# Nanobody variants against a DUF2507 domain-containing protein

The target was a DUF2507 domain-containing protein from Lactobacillaceae.

Target sequence: MEVKFYQQLLADDTSTSILGYEVLRDILIPELTGENKTILYWAGKRLAREIFLDKSEDLASFFEKAGWGSLKAGKAKKNQQLFELSGKIIKLRQQNIKQADFLLEAGFLAETLQNQTGCVTEAIIKDNDSHNGKIIFLVQQDPSLPLDAAVRPDKPPLRFTSASEKGLGQK

Starting nanobody, numbered sequentially along the chain: QWQLVESGGGLVQAGGSLRLSCTASGFTGSIDEMGWYRQTAGNEREWVAFIFLIGLAHYADSVKGRFTISRDNAKNTVYLQMNSLKPEDTAVYYCAAFDILENRWSWGQGTPVTVSS

All structures and outcomes below were computed, and none was tested by experiment.

## CDR2 and the target's strands

The first candidate changed binder leucine 56 to valine and ranked far worse than the start. Leu56, in CDR2, had rested against the target's strand residues Glu122, Ala123, Ile124 and Gln140. The variant yielded no reliable model of the complex, so it could only be inferred that the shorter, β-branched valine fitted this patch poorly.

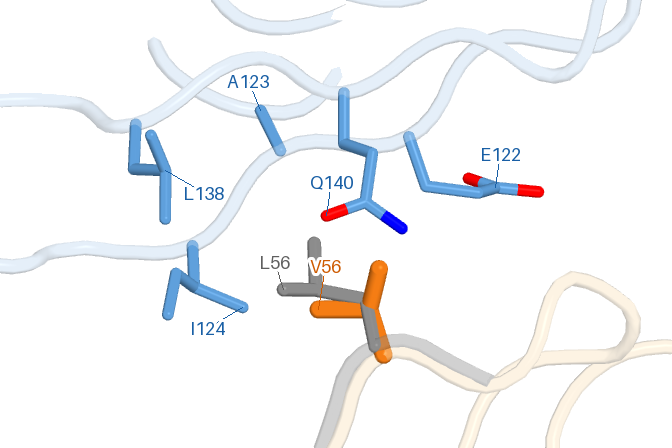
Leucine 56 to valine, overlaid on the earlier pose, with the old side chain gray, the new one orange and target residues including Glu122, Ile124 and Gln140 blue. Each close-up shows one of several predicted models, with close polar atoms joined by dashes; some don't hold up in repeat predictions, and the text doesn't count them.

Isoleucine 54 to histidine, together with tryptophan 105 to valine, scored far below the start. Binder Ile54 had touched target Val120, Glu122, Gln140 and Asp142, while Trp105 in CDR3 had covered target Thr38 and Ile39. The candidate could not be placed with confidence, and the effects of its substitutions could not be separated.

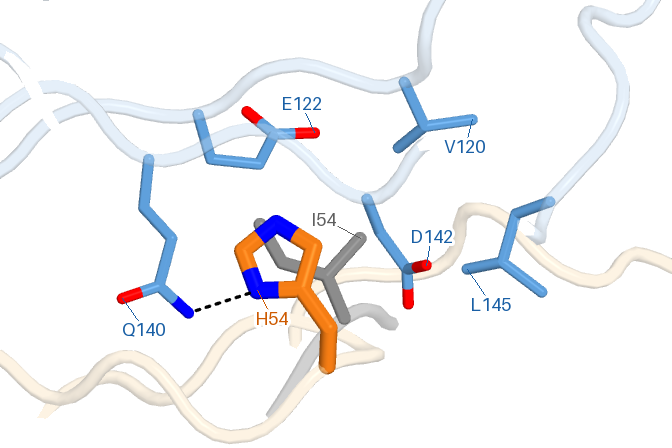
Isoleucine 54 to histidine, near target Val120, Glu122, Gln140 and Asp142.

Changing leucine 56 to tryptophan was predicted to weaken binding greatly. No dependable pose emerged with the bulky indole replacing leucine against the strands. Since a smaller and a larger hydrophobic residue had both fared badly, the site appeared to select for shape.

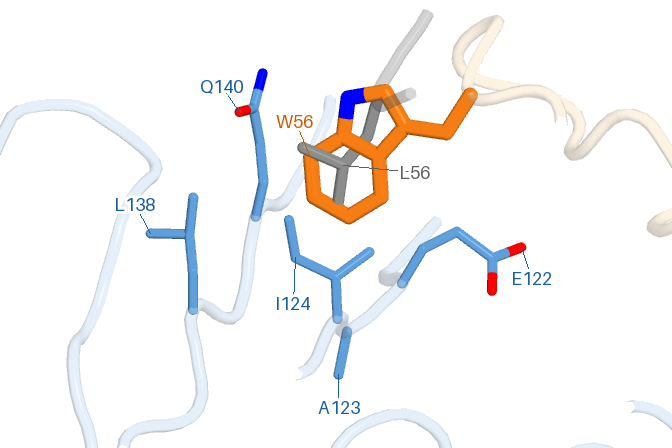
Leucine 56 to tryptophan, beside target Glu122, Ala123, Ile124 and Gln140.

## Around target Trp42 and the flanking contacts

Phenylalanine 98 to methionine outperformed the start in silico and became the working design. Both versions of this CDR3 residue lay against Trp42 on a target helix. The flexible methionine may have let the interface settle differently, as binder Asp32 no longer sat close to the like charge of target Glu122.

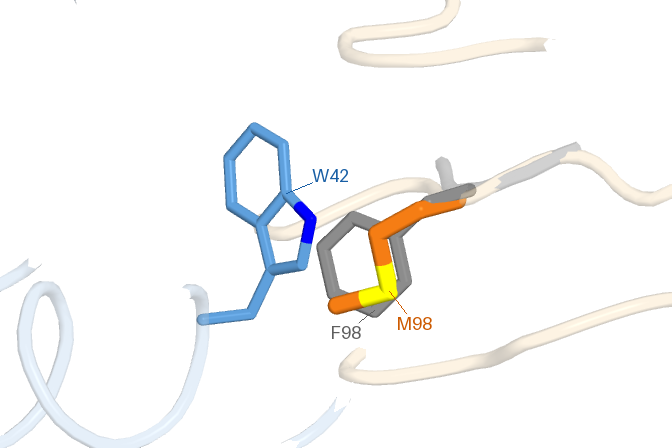
Phenylalanine 98 to methionine, next to target Trp42.

A candidate combining glutamate 33 to valine with isoleucine 100 to tyrosine ranked worse than the working design. In CDR1, Val33 still touched target Trp42 but lacked glutamate's hydrogen bond to it. Binder Ile100 had by now contacted target Trp42, Lys45 and Arg46; tyrosine retained only Lys45 and added a hydrogen bond to target Glu111. Either substitution could have been responsible.

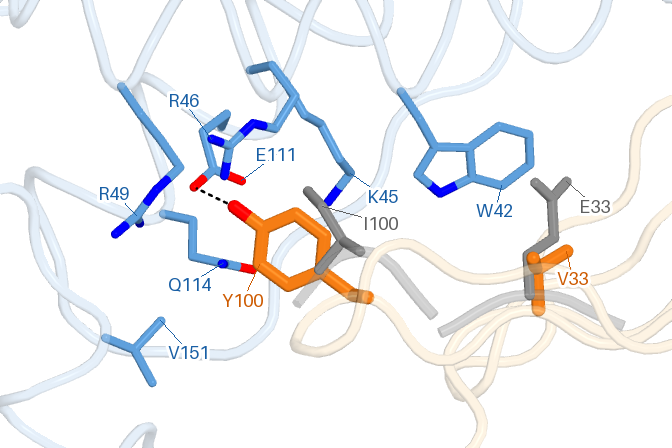
Isoleucine 100 to tyrosine and glutamate 33 to valine, with target Trp42, Lys45, Arg46 and Glu111.

On its own, glutamate 33 to phenylalanine was expected to reduce affinity. The ring leaned on target Thr38, giving up both the packing and the hydrogen bond with target Trp42. This suggested that an aromatic surface was a poor exchange for a carboxylate able to accept a bond from the indole NH.

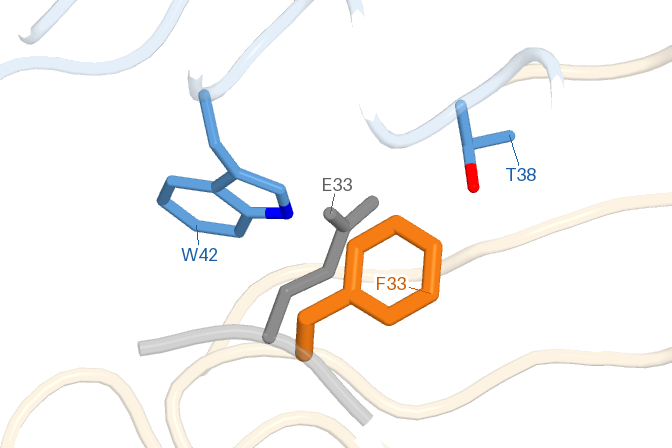
Glutamate 33 to phenylalanine, near target Thr38 and Trp42.

Isoleucine 54 to threonine, paired with tryptophan 105 to phenylalanine, underperformed in silico. Binder Thr54 kept target Leu145 but lost Val120, Glu122, Gln140 and Asp142, while binder Phe105 kept target Asn36 but lost Thr38 and Ile39. Both smaller side chains covered less of the target, a plausible cause that could not be assigned to either alone.

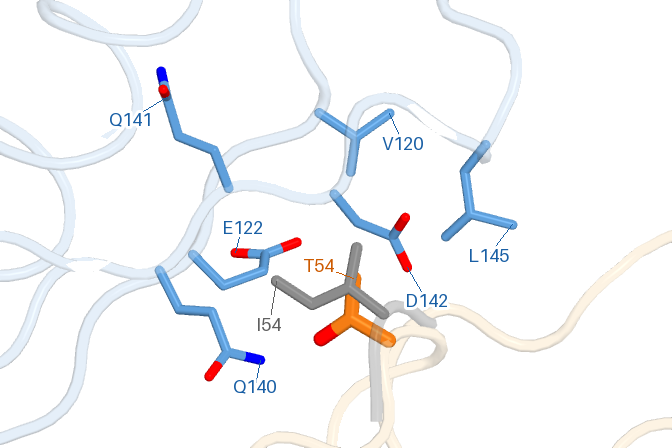
Isoleucine 54 to threonine, among target Val120, Glu122, Gln140, Asp142 and Leu145.

With isoleucine 100 to phenylalanine, the candidate scored above the working design and replaced it. The ring preserved the contacts with target Trp42, Lys45 and Arg46 and extended to Arg49, and a backbone hydrogen bond to Arg46 appeared. A flat aromatic face probably suited the indole and the long basic side chains there. Binder Glu33 also gained a hydrogen bond to target Thr38.

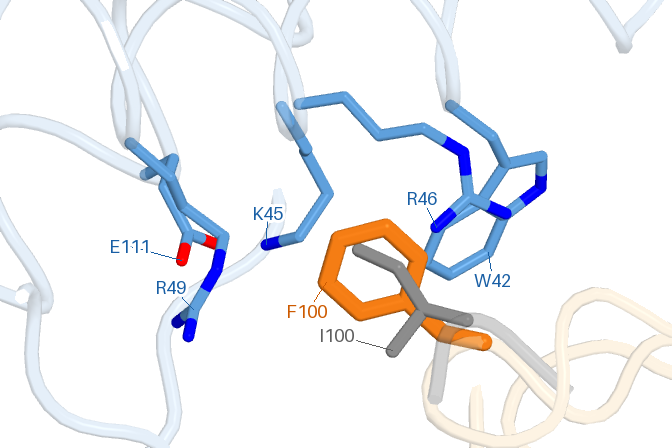
Isoleucine 100 to phenylalanine, with target Trp42, Lys45, Arg46 and Arg49.

## Across the helix and strands

Glutamate 33 to aspartate plus leucine 56 to isoleucine ranked far worse. Binder Glu33 had hydrogen-bonded to target Thr38 and Trp42, and binder Leu56 had lain across the strands, but the variant gave no trustworthy pose. Conservative as the substitutions looked, shorter reach, altered branching or both may have spoiled the fit.

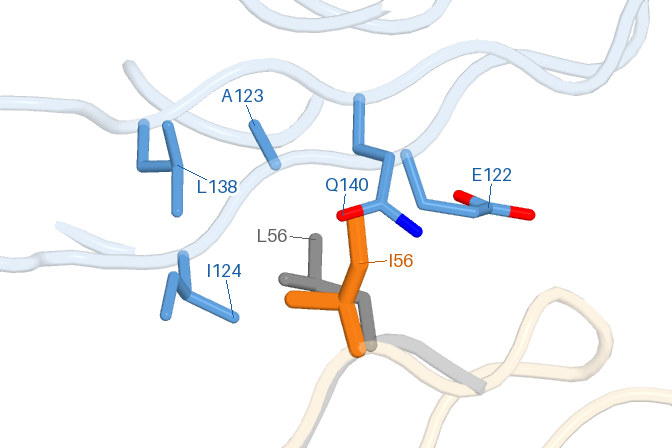
Leucine 56 to isoleucine, overlaid on the earlier pose beside target Glu122, Ile124 and Gln140.

Histidine 58 to valine with phenylalanine 100 to tyrosine was predicted to weaken binding. Binder Val58 touched target Ile124, as histidine had. Binder Tyr100 hydrogen-bonded to target Arg49 and Glu111 and reached Val151, but lost the packing against Arg46 and Arg49 and the backbone bond to Arg46. Binder Asp32 also returned to the vicinity of target Glu122. The new hydrogen bonds apparently did not offset the pair's costs.

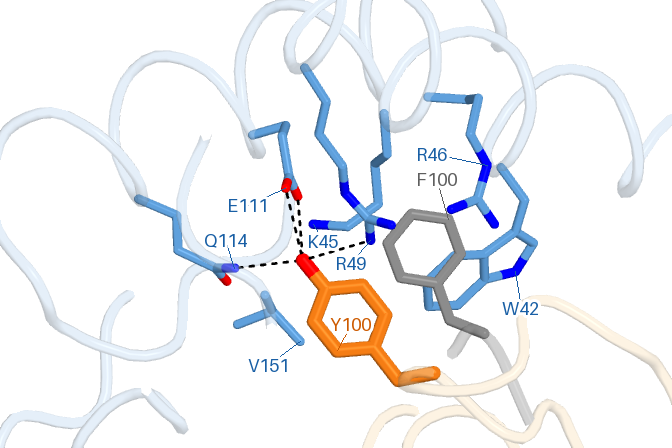
Phenylalanine 100 to tyrosine, with target Trp42, Arg46, Arg49, Glu111 and Val151.

Phenylalanine 52 to leucine scored below the working design. At this CDR2 position, leucine met the same target residues as the ring: Tyr41, Trp42 and Glu122. It may have filled the space beside those aromatic side chains less well, though the contacts gained and lost elsewhere gave no clear explanation.

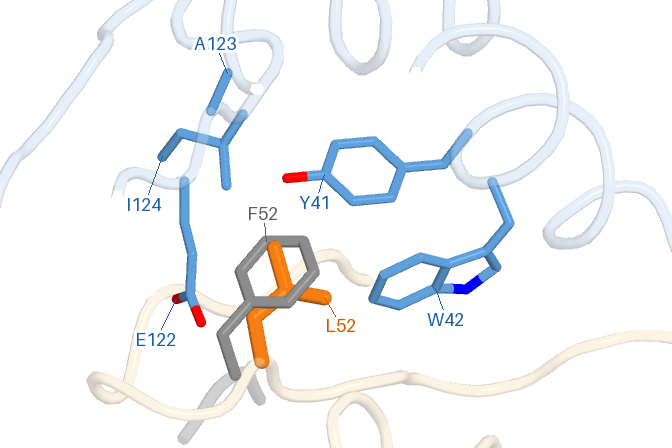
Phenylalanine 52 to leucine, near target Tyr41, Trp42 and Glu122.

Phenylalanine 52 to arginine was expected to reduce affinity sharply. Although target Glu122 offered a possible charge partner, the modelled complex was too uncertain to interpret. Burying a charge where the ring had met target Tyr41 and Trp42 was probably costly.

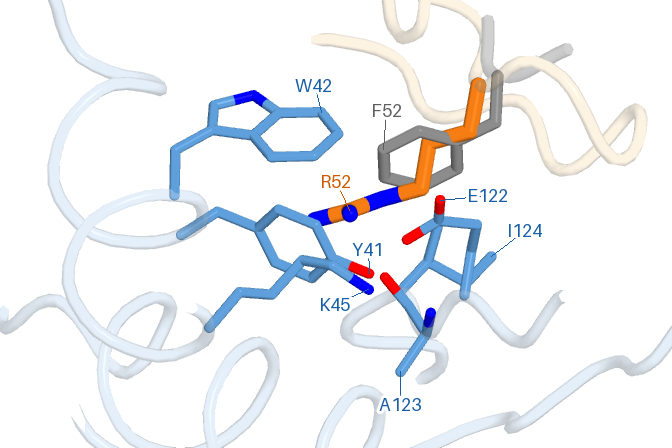
Phenylalanine 52 to arginine, overlaid on the earlier pose with target Tyr41, Trp42, Lys45 and Glu122.

Isoleucine 54 to lysine underperformed in silico by a wide margin. Isoleucine's target neighbors had included the acidic Glu122 and Asp142, yet lysine produced no credible pose. The site seemed to favor compact nonpolar packing over a complementary charge, consistent with the histidine and threonine candidates.

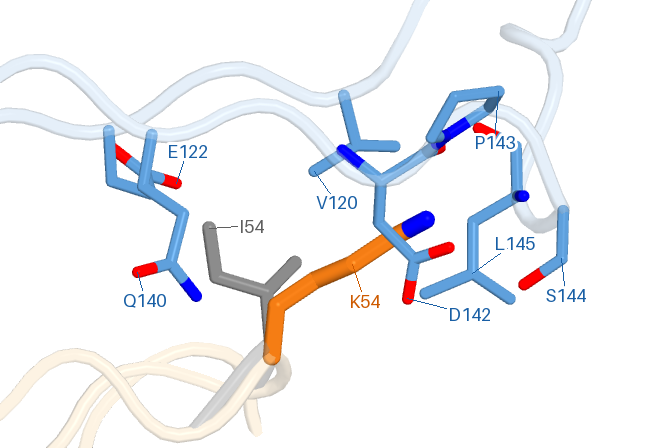
Isoleucine 54 to lysine, overlaid on the earlier pose with target Val120, Glu122, Gln140 and Asp142.

## The helical face from target Thr38 to Arg49

Histidine 58 to aspartate with leucine 101 to glutamate was predicted to strengthen binding, and both entered the working design. Binder Asp58 maintained the contact with target Ile124. Binder Glu101 exchanged leucine's packing against target Val151 for a salt bridge with target Arg49. That charge pair offered a likely explanation, although neither substitution was tried alone.

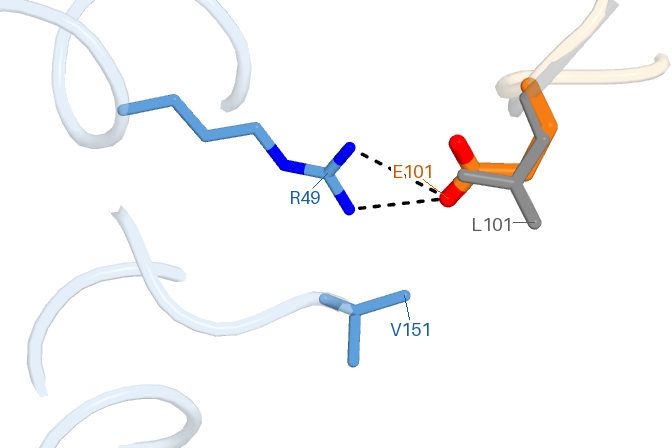
Leucine 101 to glutamate, beside target Arg49 and Val151.

The candidate carrying glutamate 33 to tyrosine and phenylalanine 52 to leucine scored far below the working design. Both positions kept their packing partners, but binder Tyr33 lost the hydrogen bonds to target Thr38 and Trp42. Leucine alone had cost less in an earlier background, which suggested that losing these bonds added to the penalty.

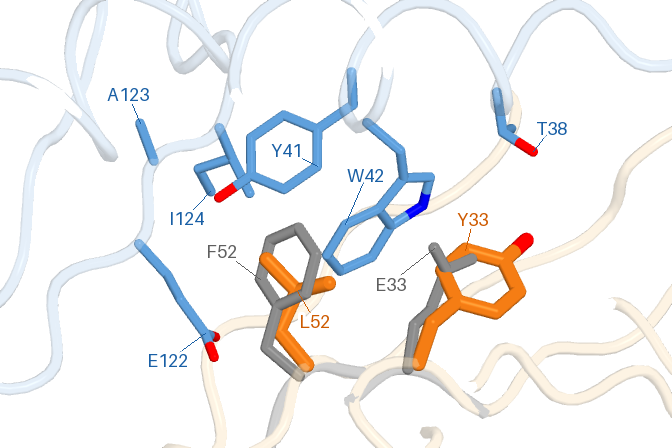
Phenylalanine 52 to leucine and glutamate 33 to tyrosine, with target Thr38, Tyr41, Trp42 and Glu122.

Alanine 57 to aspartate, combined with asparagine 103 to proline, ranked far worse. Binder residue 57 only grazed target Ile124 in either form. Binder Asn103 had touched and hydrogen-bonded to target Arg46, whereas proline lay against target Trp42, and binder Glu33 lost its hydrogen bonds to target Thr38 and Trp42. Proline may have reshaped CDR3, though a contribution from the aspartate could not be excluded.

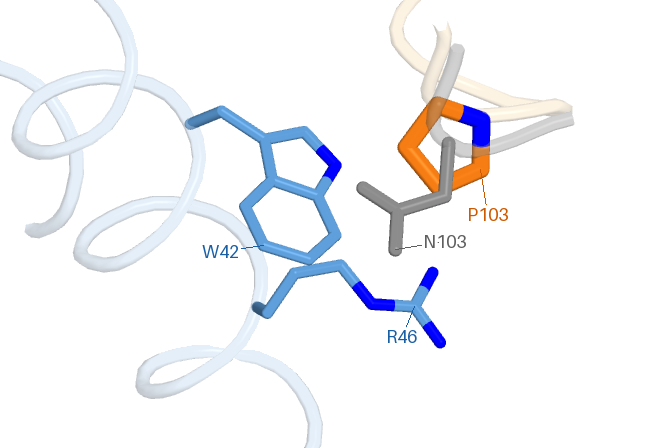
Asparagine 103 to proline, near target Trp42 and Arg46.

## The whole interface

The best design carried phenylalanine 98 to methionine, isoleucine 100 to phenylalanine, histidine 58 to aspartate and leucine 101 to glutamate. It ranked far better than the start, and its interface was predicted with confidence.

Final sequence: QWQLVESGGGLVQAGGSLRLSCTASGFTGSIDEMGWYRQTAGNEREWVAFIFLIGLADYADSVKGRFTISRDNAKNTVYLQMNSLKPEDTAVYYCAAMDFEENRWSWGQGTPVTVSS

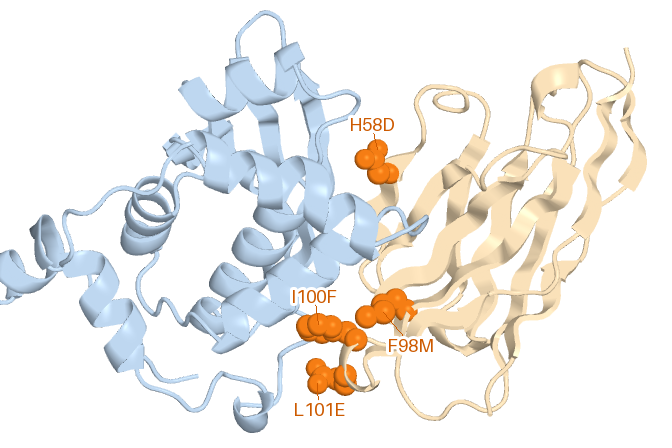
The final complex, with the target pale blue, the binder pale orange and side chains that differ from the start as orange spheres.

The predictions favored a binder with closely fitted hydrophobic side chains in CDR2: an aromatic Phe52 spanning target Tyr41, Trp42 and Glu122, with Ile54 and Leu56 over the strands and adjoining loops. Around target Trp42, they favored the binder's flexible Met98 and hydrogen-bonding Glu33. Along the target's basic stretch of Lys45, Arg46 and Arg49, the preferred binder offered an aromatic Phe100 and, on the evidence of paired substitutions only, an acidic Glu101 and a polar Asn103.

The predictions argued against positive charge at binder positions 52 and 54, even with target acids nearby, against resizing Leu56, and against giving up the hydrogen bonds of Glu33. Tyrosine at 100, proline at 103 and smaller residues at 105 also warranted caution, though each appeared only alongside another substitution.